Student: A lone tyrosine sits in a loop at a glutamate-rich site on our target, a DUF1937 domain-containing protein from Halodesulfovibrio.

The target sequence is: MLNIYLTCPYTYSDKSICREQFDVAAQLASQVIASGELIFSPVLLGHPIILQHTSFPTTSYEEWALSAWEKIRHQAESLHSWADALLVVDLEGTSECTQVQLDIALFRKAEKPVRFVKPTHVQNQLVTLLEELKRSKLSRL

The starting minibinder is: QKTLEEEVEEAVDKVLERYKKKGKKLTKAMVKEIMAKLERYLKKGYLSAKTLANIRKRVEELYASQ

Here is the predicted structure of the unmutated complex.
Amino acid sequence: MLNIYLTCPYTYSDKSICREQFDVAAQLASQVIASGELIFSPVLLGHPIILQHTSFPTTSYEEWALSAWEKIRHQAESLHSWADALLVVDLEGTSECTQVQLDIALFRKAEKPVRFVKPTHVQNQLVTLLEELKRSKLSRL
Amino acid sequence: QKTLEEEVEEAVDKVLERYKKKGKKLTKAMVKEIMAKLERYLKKGYLSAKTLANIRKRVEELYASQ
């Protein structure tokens, strides 16, 4: 059983873009679960929480979302040690997303596998990729 | 064999370079987000205060040049 950390861009300041990013992350996470593996993603944890805008009307949505996202990312960093591999969702903006690139750097330094997944060909690529990662993990045991 | 500090610095610099190449503009919110993450990394010992200051200078210079 693999512990998968799923990272992708999250544009908290634009509700329609972040909804699309959340939906892609959720679809991929569903397929990881269906394959018999475990999943964590900061986007899946954070998106429903950020939408509540609990500080309304005291702070603007943008101020709230920035603060909440930073706390969620801080919590998420503790899951790096739990994770066996990093899955990076290859969306528009992934290469320019500092948090995604920092996740990649930390996982590579920890010598944990990093793999990129495109949303458009997910089913076949994901199954093959997860089988490869499981084989690789078992050979190190 | 890169240190964690070198990996972190390279990751940020590559993001800044991609913004420059694509003609994309950093926003004030993005600058704040980058610096908040790096300050947390400083507290964790992932990078030195000198490296943080160097990265901050490069981020602010790119932002100002826009």

How do they meet?

Tutor: The binder's first helix runs along target residues E96, Q101, L102 and L106, while its second faces E70, H74, E77, T98 and Q99. All structures and binding effects here are computed, and none is an experimental measurement. Each round is made on the current lead, the best design so far, and compared with it.

Student: What does A29->P do in the binder's second helix?

Tutor: It is predicted to be neutral, so alanine stays. Alanine only grazes that target tyrosine, Y12, and proline adds just a faint contact with target L66.

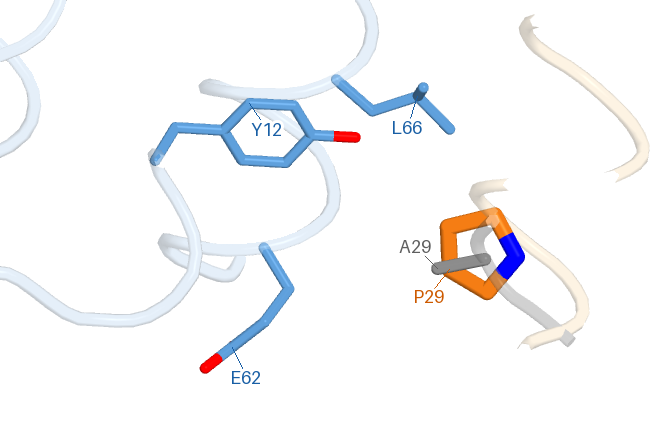
A29->P near target Y12, E62 and L66, with the old side chain gray, the new one orange and target residues blue. The close-ups each come from a single predicted structure, whose polar contacts are dashed; the text follows the consensus of the predictions, so the two can differ.

Student: And K24->V, in the loop after the first helix?

Tutor: That is computed to be unfavorable, and we keep lysine. It forms a salt bridge with target E96, whereas valine finds no lasting partner. Binder Y19 gains a hydrogen bond to the E96 backbone, apparently too little to replace the charge pair.

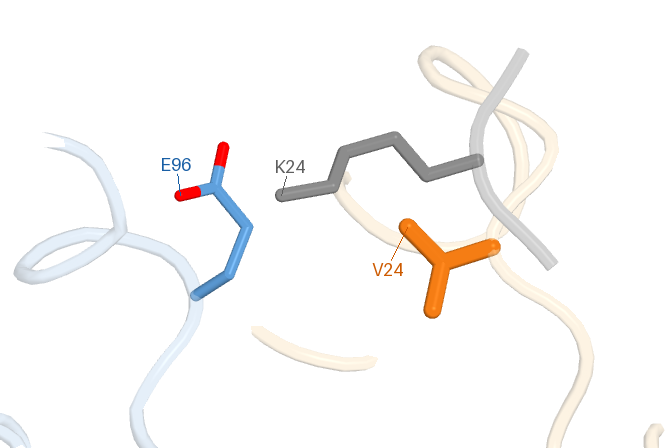
K24->V beside target E96.

Student: What about E33->Y in the second helix?

Tutor: It is predicted to be strongly deleterious and is dropped. The glutamate lies near target E70, a like charge, so replacing it might look helpful. But the tyrosine variant cannot be placed reliably on the target, leaving no contacts to explain the result.

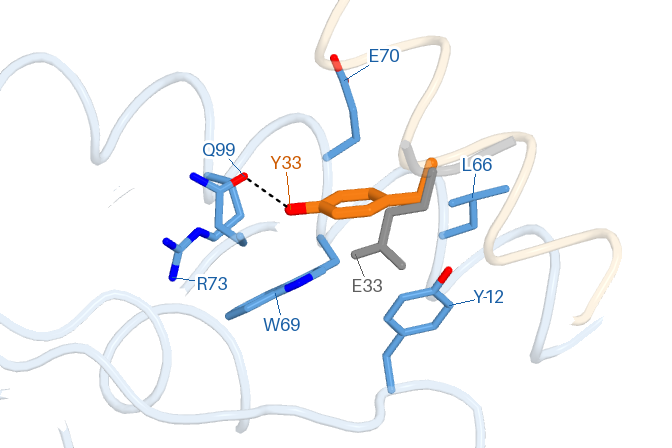
E33->Y among target Y12, L66, W69, E70, R73 and Q99.

Student: How does A29->M fare?

Tutor: It is predicted to strengthen binding and becomes the current lead. Where alanine hardly reached the target, methionine rests against its E62, E63 and L66. Binder E33 also gains a hydrogen bond to target Y12 and contact with L66, and binder K37 meets target E70. A long, flexible side chain seems to span a gap that alanine and proline leave open.

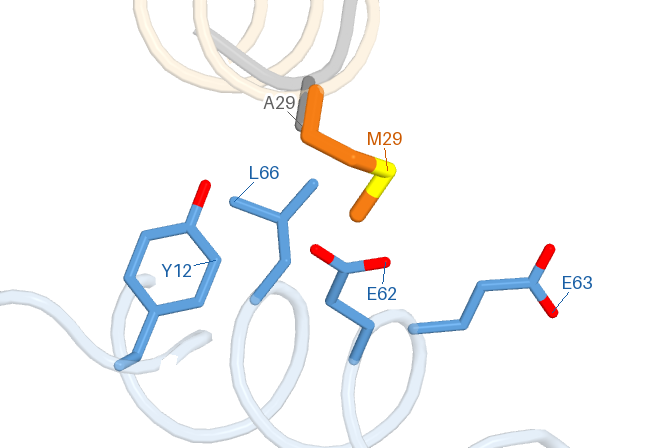
A29->M with target Y12, E62, E63 and L66.

Student: What happens with L4->V + R18->P, both in the first helix?

Tutor: The pair is computed to be highly unfavorable and is discarded. In the lead, L4 lies against target L106 and K109, and R18 hydrogen-bonds to the backbone of target S95. The variant has no dependable bound arrangement. Valine has less reach and proline can disrupt a helix, but neither can be singled out.

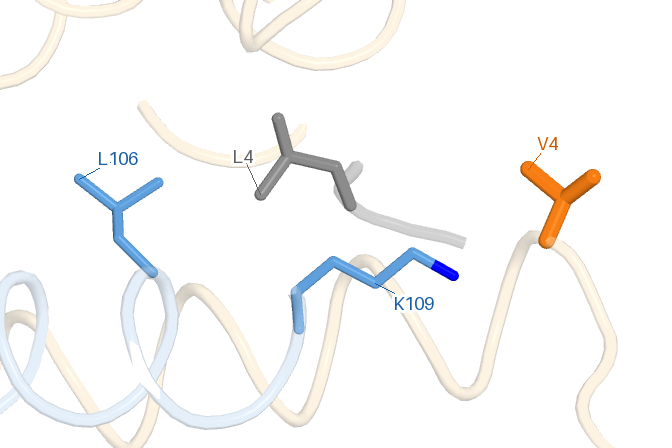
L4->V near target L106 and K109, with the variant overlaid on the earlier design's pose.

Student: And E7->L in the same helix?

Tutor: This is predicted to be beneficial and joins M29 in the current lead. Glutamate only brushed target A105, while leucine settles against target K109. Lysine has a hydrocarbon stem below its charged tip, which probably suits a nonpolar neighbor.

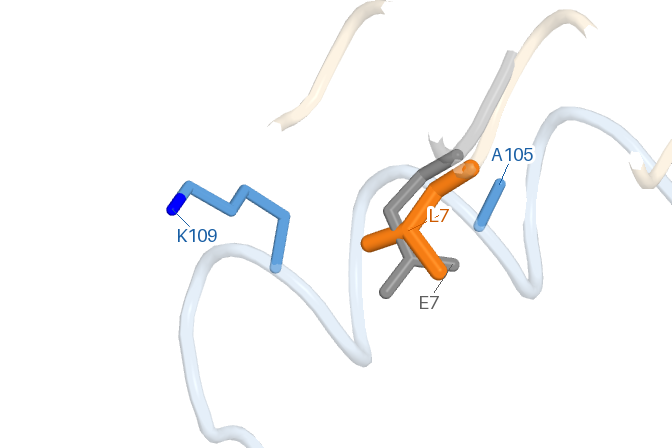
E7->L beside target A105 and K109.

Student: What does K37->A do in the second helix?

Tutor: It is computed to be favorable and is carried forward. Lysine made a salt bridge with target E70, hydrogen-bonded to Q99 and touched L102, but also sat near the target's positive R73. Alanine scarcely reaches those partners. Binder R40 now rests on target E77, though it too nears R73, and binder E33 loses both its contact with target L66 and its closeness to E70. Relief from crowding or repulsion may outweigh the lost bonds.

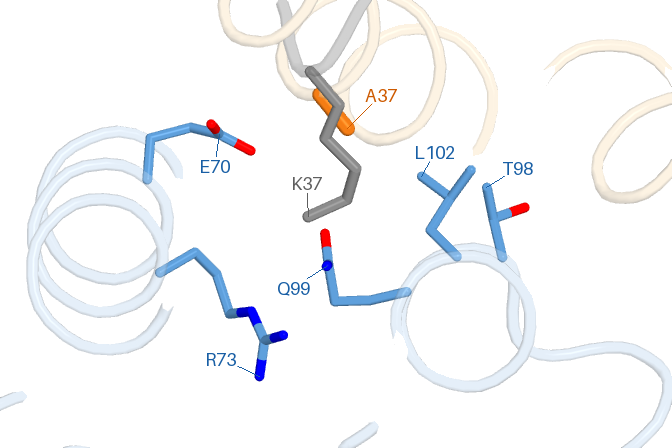
K37->A among target E70, R73, T98, Q99 and L102.

Student: How about I34->L, a turn away?

Tutor: It is predicted to weaken binding, so isoleucine remains. Both side chains lie against target T98, and the contacts don't account for the difference. Isoleucine's branching may simply fit better.

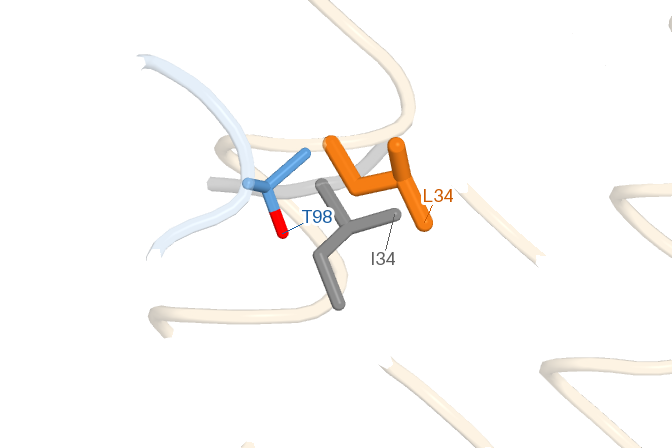
I34->L beside target T98.

Student: What comes of A11->L + M29->R, one in each of those helices?

Tutor: Together they are predicted to be strongly deleterious, and neither is kept. L11 retains alanine's contact with target Q101 and adds L102. R29 forms a salt bridge with target E62 and touches S13, but gives up methionine's contact with L66. Binder V15 also leaves target Q101, and binder Y41 loses a hydrogen bond to target E77. Either added bulk at 11 or lost nonpolar packing at 29 could be responsible.

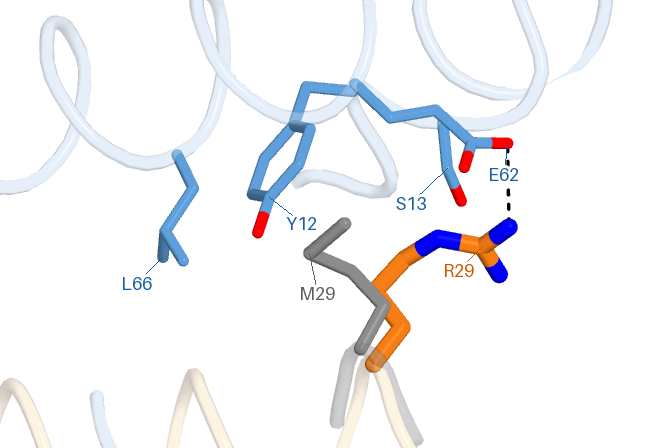
M29->R with target Y12, S13, E62 and L66.

Student: And R40->H in the second helix?

Tutor: That is computed to be unfavorable, so arginine stays. It forms salt bridges with target E70 and E77, hydrogen-bonds to Q99 and leans on H74. Histidine, shorter and mostly uncharged, manages the H74 contact and a hydrogen bond to E77. Binder Y41 and K44 also lose their bonds to E77, though binder Y46 gains one. This acidic patch appears to need reach and positive charge.

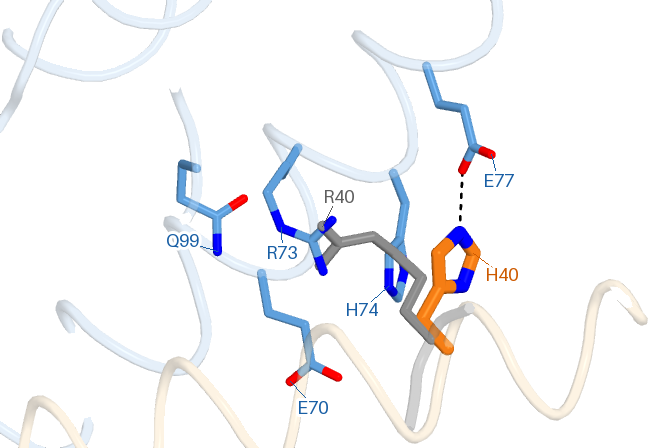
R40->H among target E70, R73, H74, E77 and Q99.

Student: What about V15->D + A37->M, in the first and second helices?

Tutor: The combination is predicted to weaken binding greatly and is set aside. Valine lay against target E96 and Q101. Aspartate hydrogen-bonds to target T98 but puts a negative charge beside E96. Methionine reaches target T98 and Q99, where alanine took little room. Contacts shift along the first helix, with binder L7 moving from target K109 to A105. Repulsion, crowding or both might be the cause.

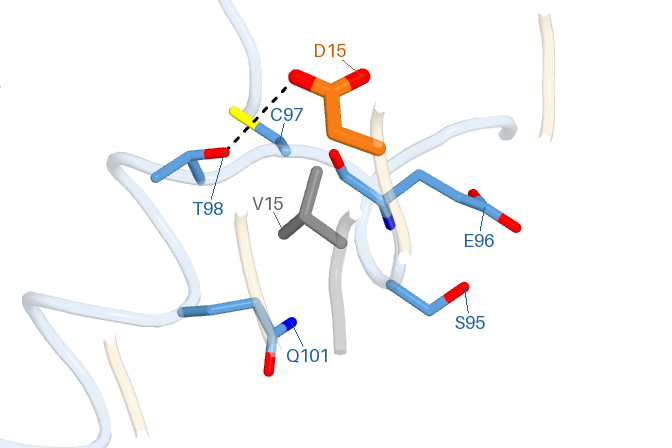
V15->D near target S95, E96, T98 and Q101.

Student: How does L4->W turn out?

Tutor: It is computed to be highly unfavorable, and leucine is retained. Tryptophan touches the same target residues, L106 and K109, and binder Y41 even gains a hydrogen bond to target Q99. The contacts leave this unexplained, although the large ring may fit awkwardly.

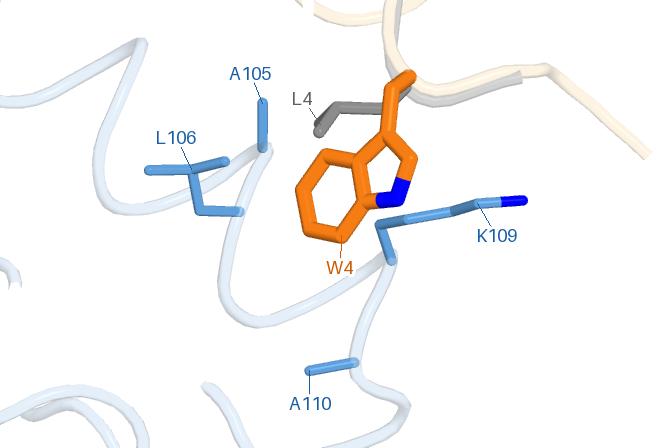
L4->W with target A105, L106, K109 and A110.

Student: And L7->F?

Tutor: The mutation is predicted to be neutral, so the lead keeps leucine. Phenylalanine extends the contact from target K109 to A105 and R108, while binder K2 loses its backbone hydrogen bond to K109. Gain and loss may cancel.

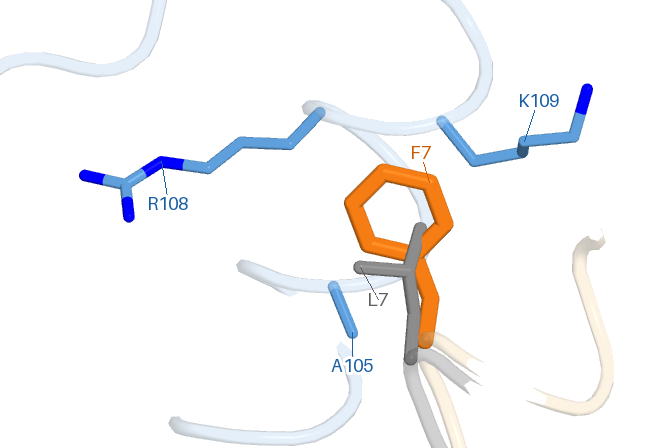
L7->F beside target A105, R108 and K109.

Student: What do R18->S + Y41->F do, in the first and second helices?

Tutor: They are predicted to be beneficial, and both enter the current lead. Arginine was simply resting on target S95, whereas the small, polar serine hydrogen-bonds to S95 and E96. Nearby, binder K22 gains a hydrogen bond to target S95, and binder K24 a salt bridge with target E92. Phenylalanine loses tyrosine's hydrogen bond to target E77 but keeps its ring against L102 and L106. The richer polar network may explain the gain, but neither mutation is tested alone.

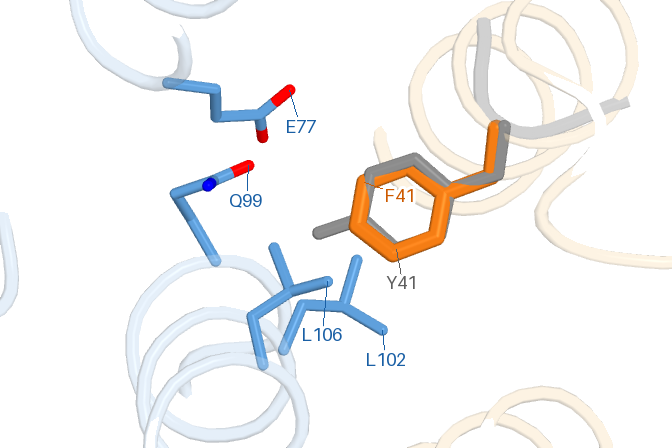
Y41->F among target E77, Q99, L102 and L106.

Student: What about R40->N?

Tutor: It is predicted to be deleterious and is not adopted. Asparagine offers a hydrogen bond to target E77 in place of arginine's salt bridges to E70 and E77 and its bond to Q99. Binder K44 also loses touch with target H74. As with histidine, a shorter, neutral side chain seems unable to serve both glutamates.

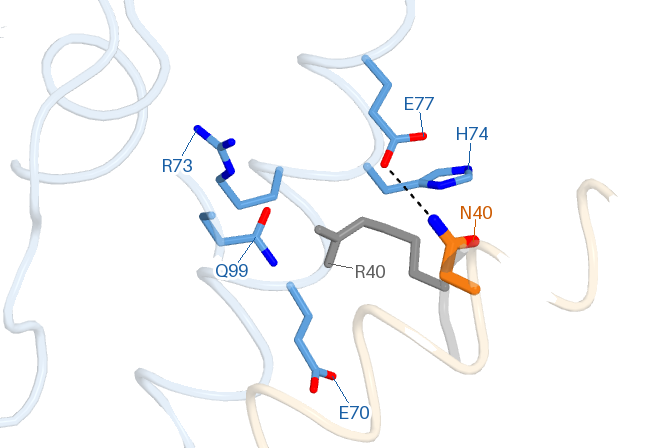
R40->N with target E70, R73, H74, E77 and Q99.

Student: And K32->R + M35->V in the second helix?

Tutor: Predicted binding is essentially unchanged, and the lead stands. Lysine only skimmed target L66, while arginine lies against it and forms a salt bridge with target E63. Neither side chain at binder position 35 makes lasting contact with the target.

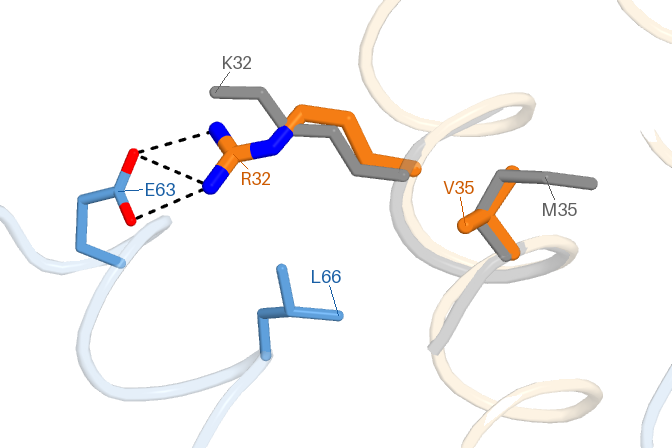
K32->R + M35->V with target E63 and L66.

Student: What does K32->R do alone?

Tutor: It too is predicted to be neutral and is left out. The same contacts with target E63 and L66 appear, suggesting that M35->V matters little. In both rounds binder R40 ends up near target R73, and that repulsion may offset the new salt bridge.

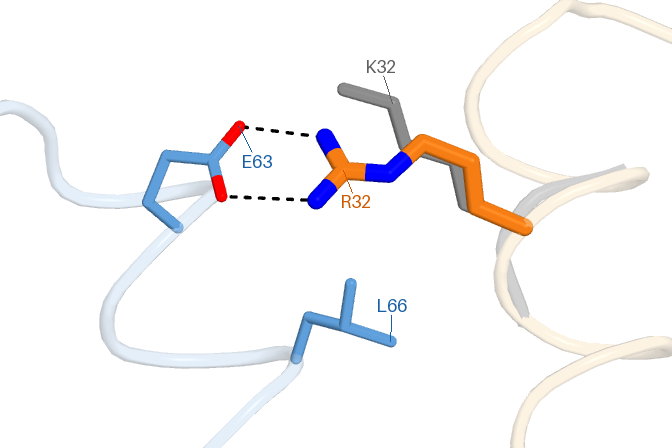
K32->R beside target E63 and L66.

Student: How about E9->D in the first helix?

Tutor: It is computed to make no real difference, so glutamate stays. Neither acid engages the target steadily, which is probably why the shortening is tolerated.

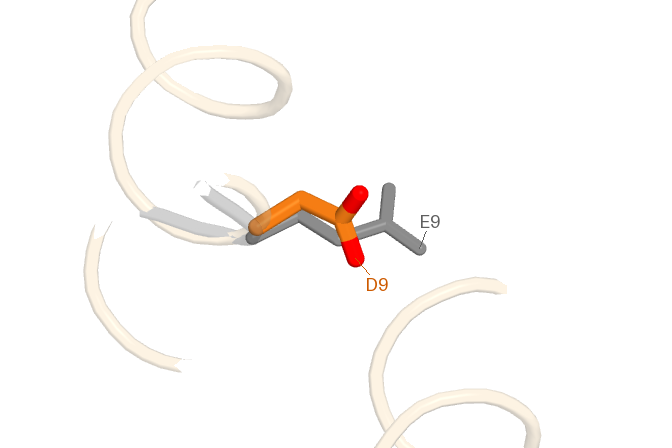
E9->D, with no target residue close enough to draw.

Student: And K14->I, along that helix?

Tutor: This is predicted to be neutral, and lysine is kept. Isoleucine trades a glancing contact with target S95 for packing against Q101, but binder S18 and K22 lose their hydrogen bonds to S95, and binder R40 nears target R73. The changes plausibly balance.

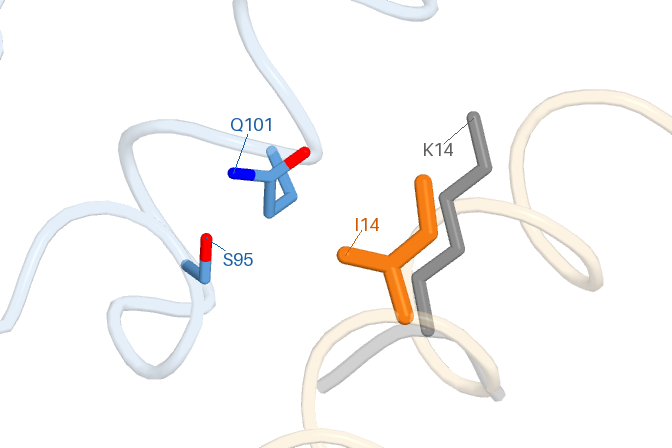
K14->I near target S95 and Q101.

Student: Which design comes out best overall?

Tutor: The one carrying E7->L + R18->S + A29->M + K37->A + Y41->F. It is computed to be far more favorable than the start, with a confidently predicted interface.

Its sequence is: QKTLEELVEEAVDKVLESYKKKGKKLTKMMVKEIMAALERFLKKGYLSAKTLANIRKRVEELYASQ

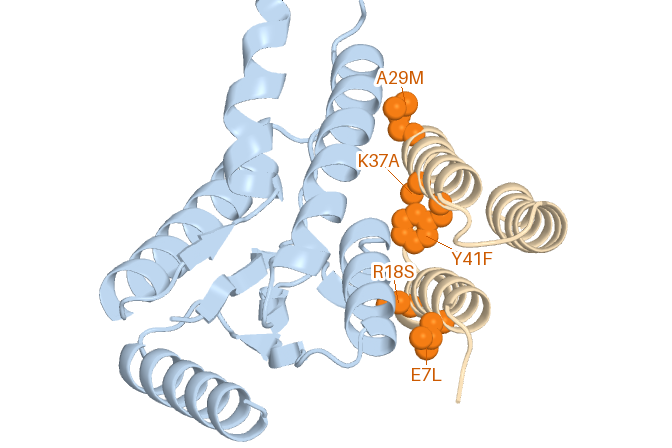
The whole final complex, with the target pale blue, the binder pale orange and side chains that differ from the start as orange spheres.

Student: So what does this target want from a binder?

Tutor: The predictions favor nonpolar side chains of suitable size. Binder L4 and L7 lie against target K109, and binder L4, V8 and F41 cover the target's L102 and L106 patch. Binder I34 fits against target T98, and M29 reaches target Y12, E62 and L66.

They also favor long, positive side chains facing the acidic patches: binder R40 for target E70 and E77, and binder K24 for target E92 and E96. Binder K44 and K22 support those pairings, and S18 adds hydrogen bonds, though its benefit is seen only together with F41. At binder position 37, near target R73, alanine is preferred to lysine.

They argue against removing the charge at binder positions 24 or 40, putting tryptophan at 4 or tyrosine at 33, and swapping I34 for leucine. Proline at 18, aspartate at 15 and arginine at 29 are also suspect, although each appears only alongside another mutation that could share the blame.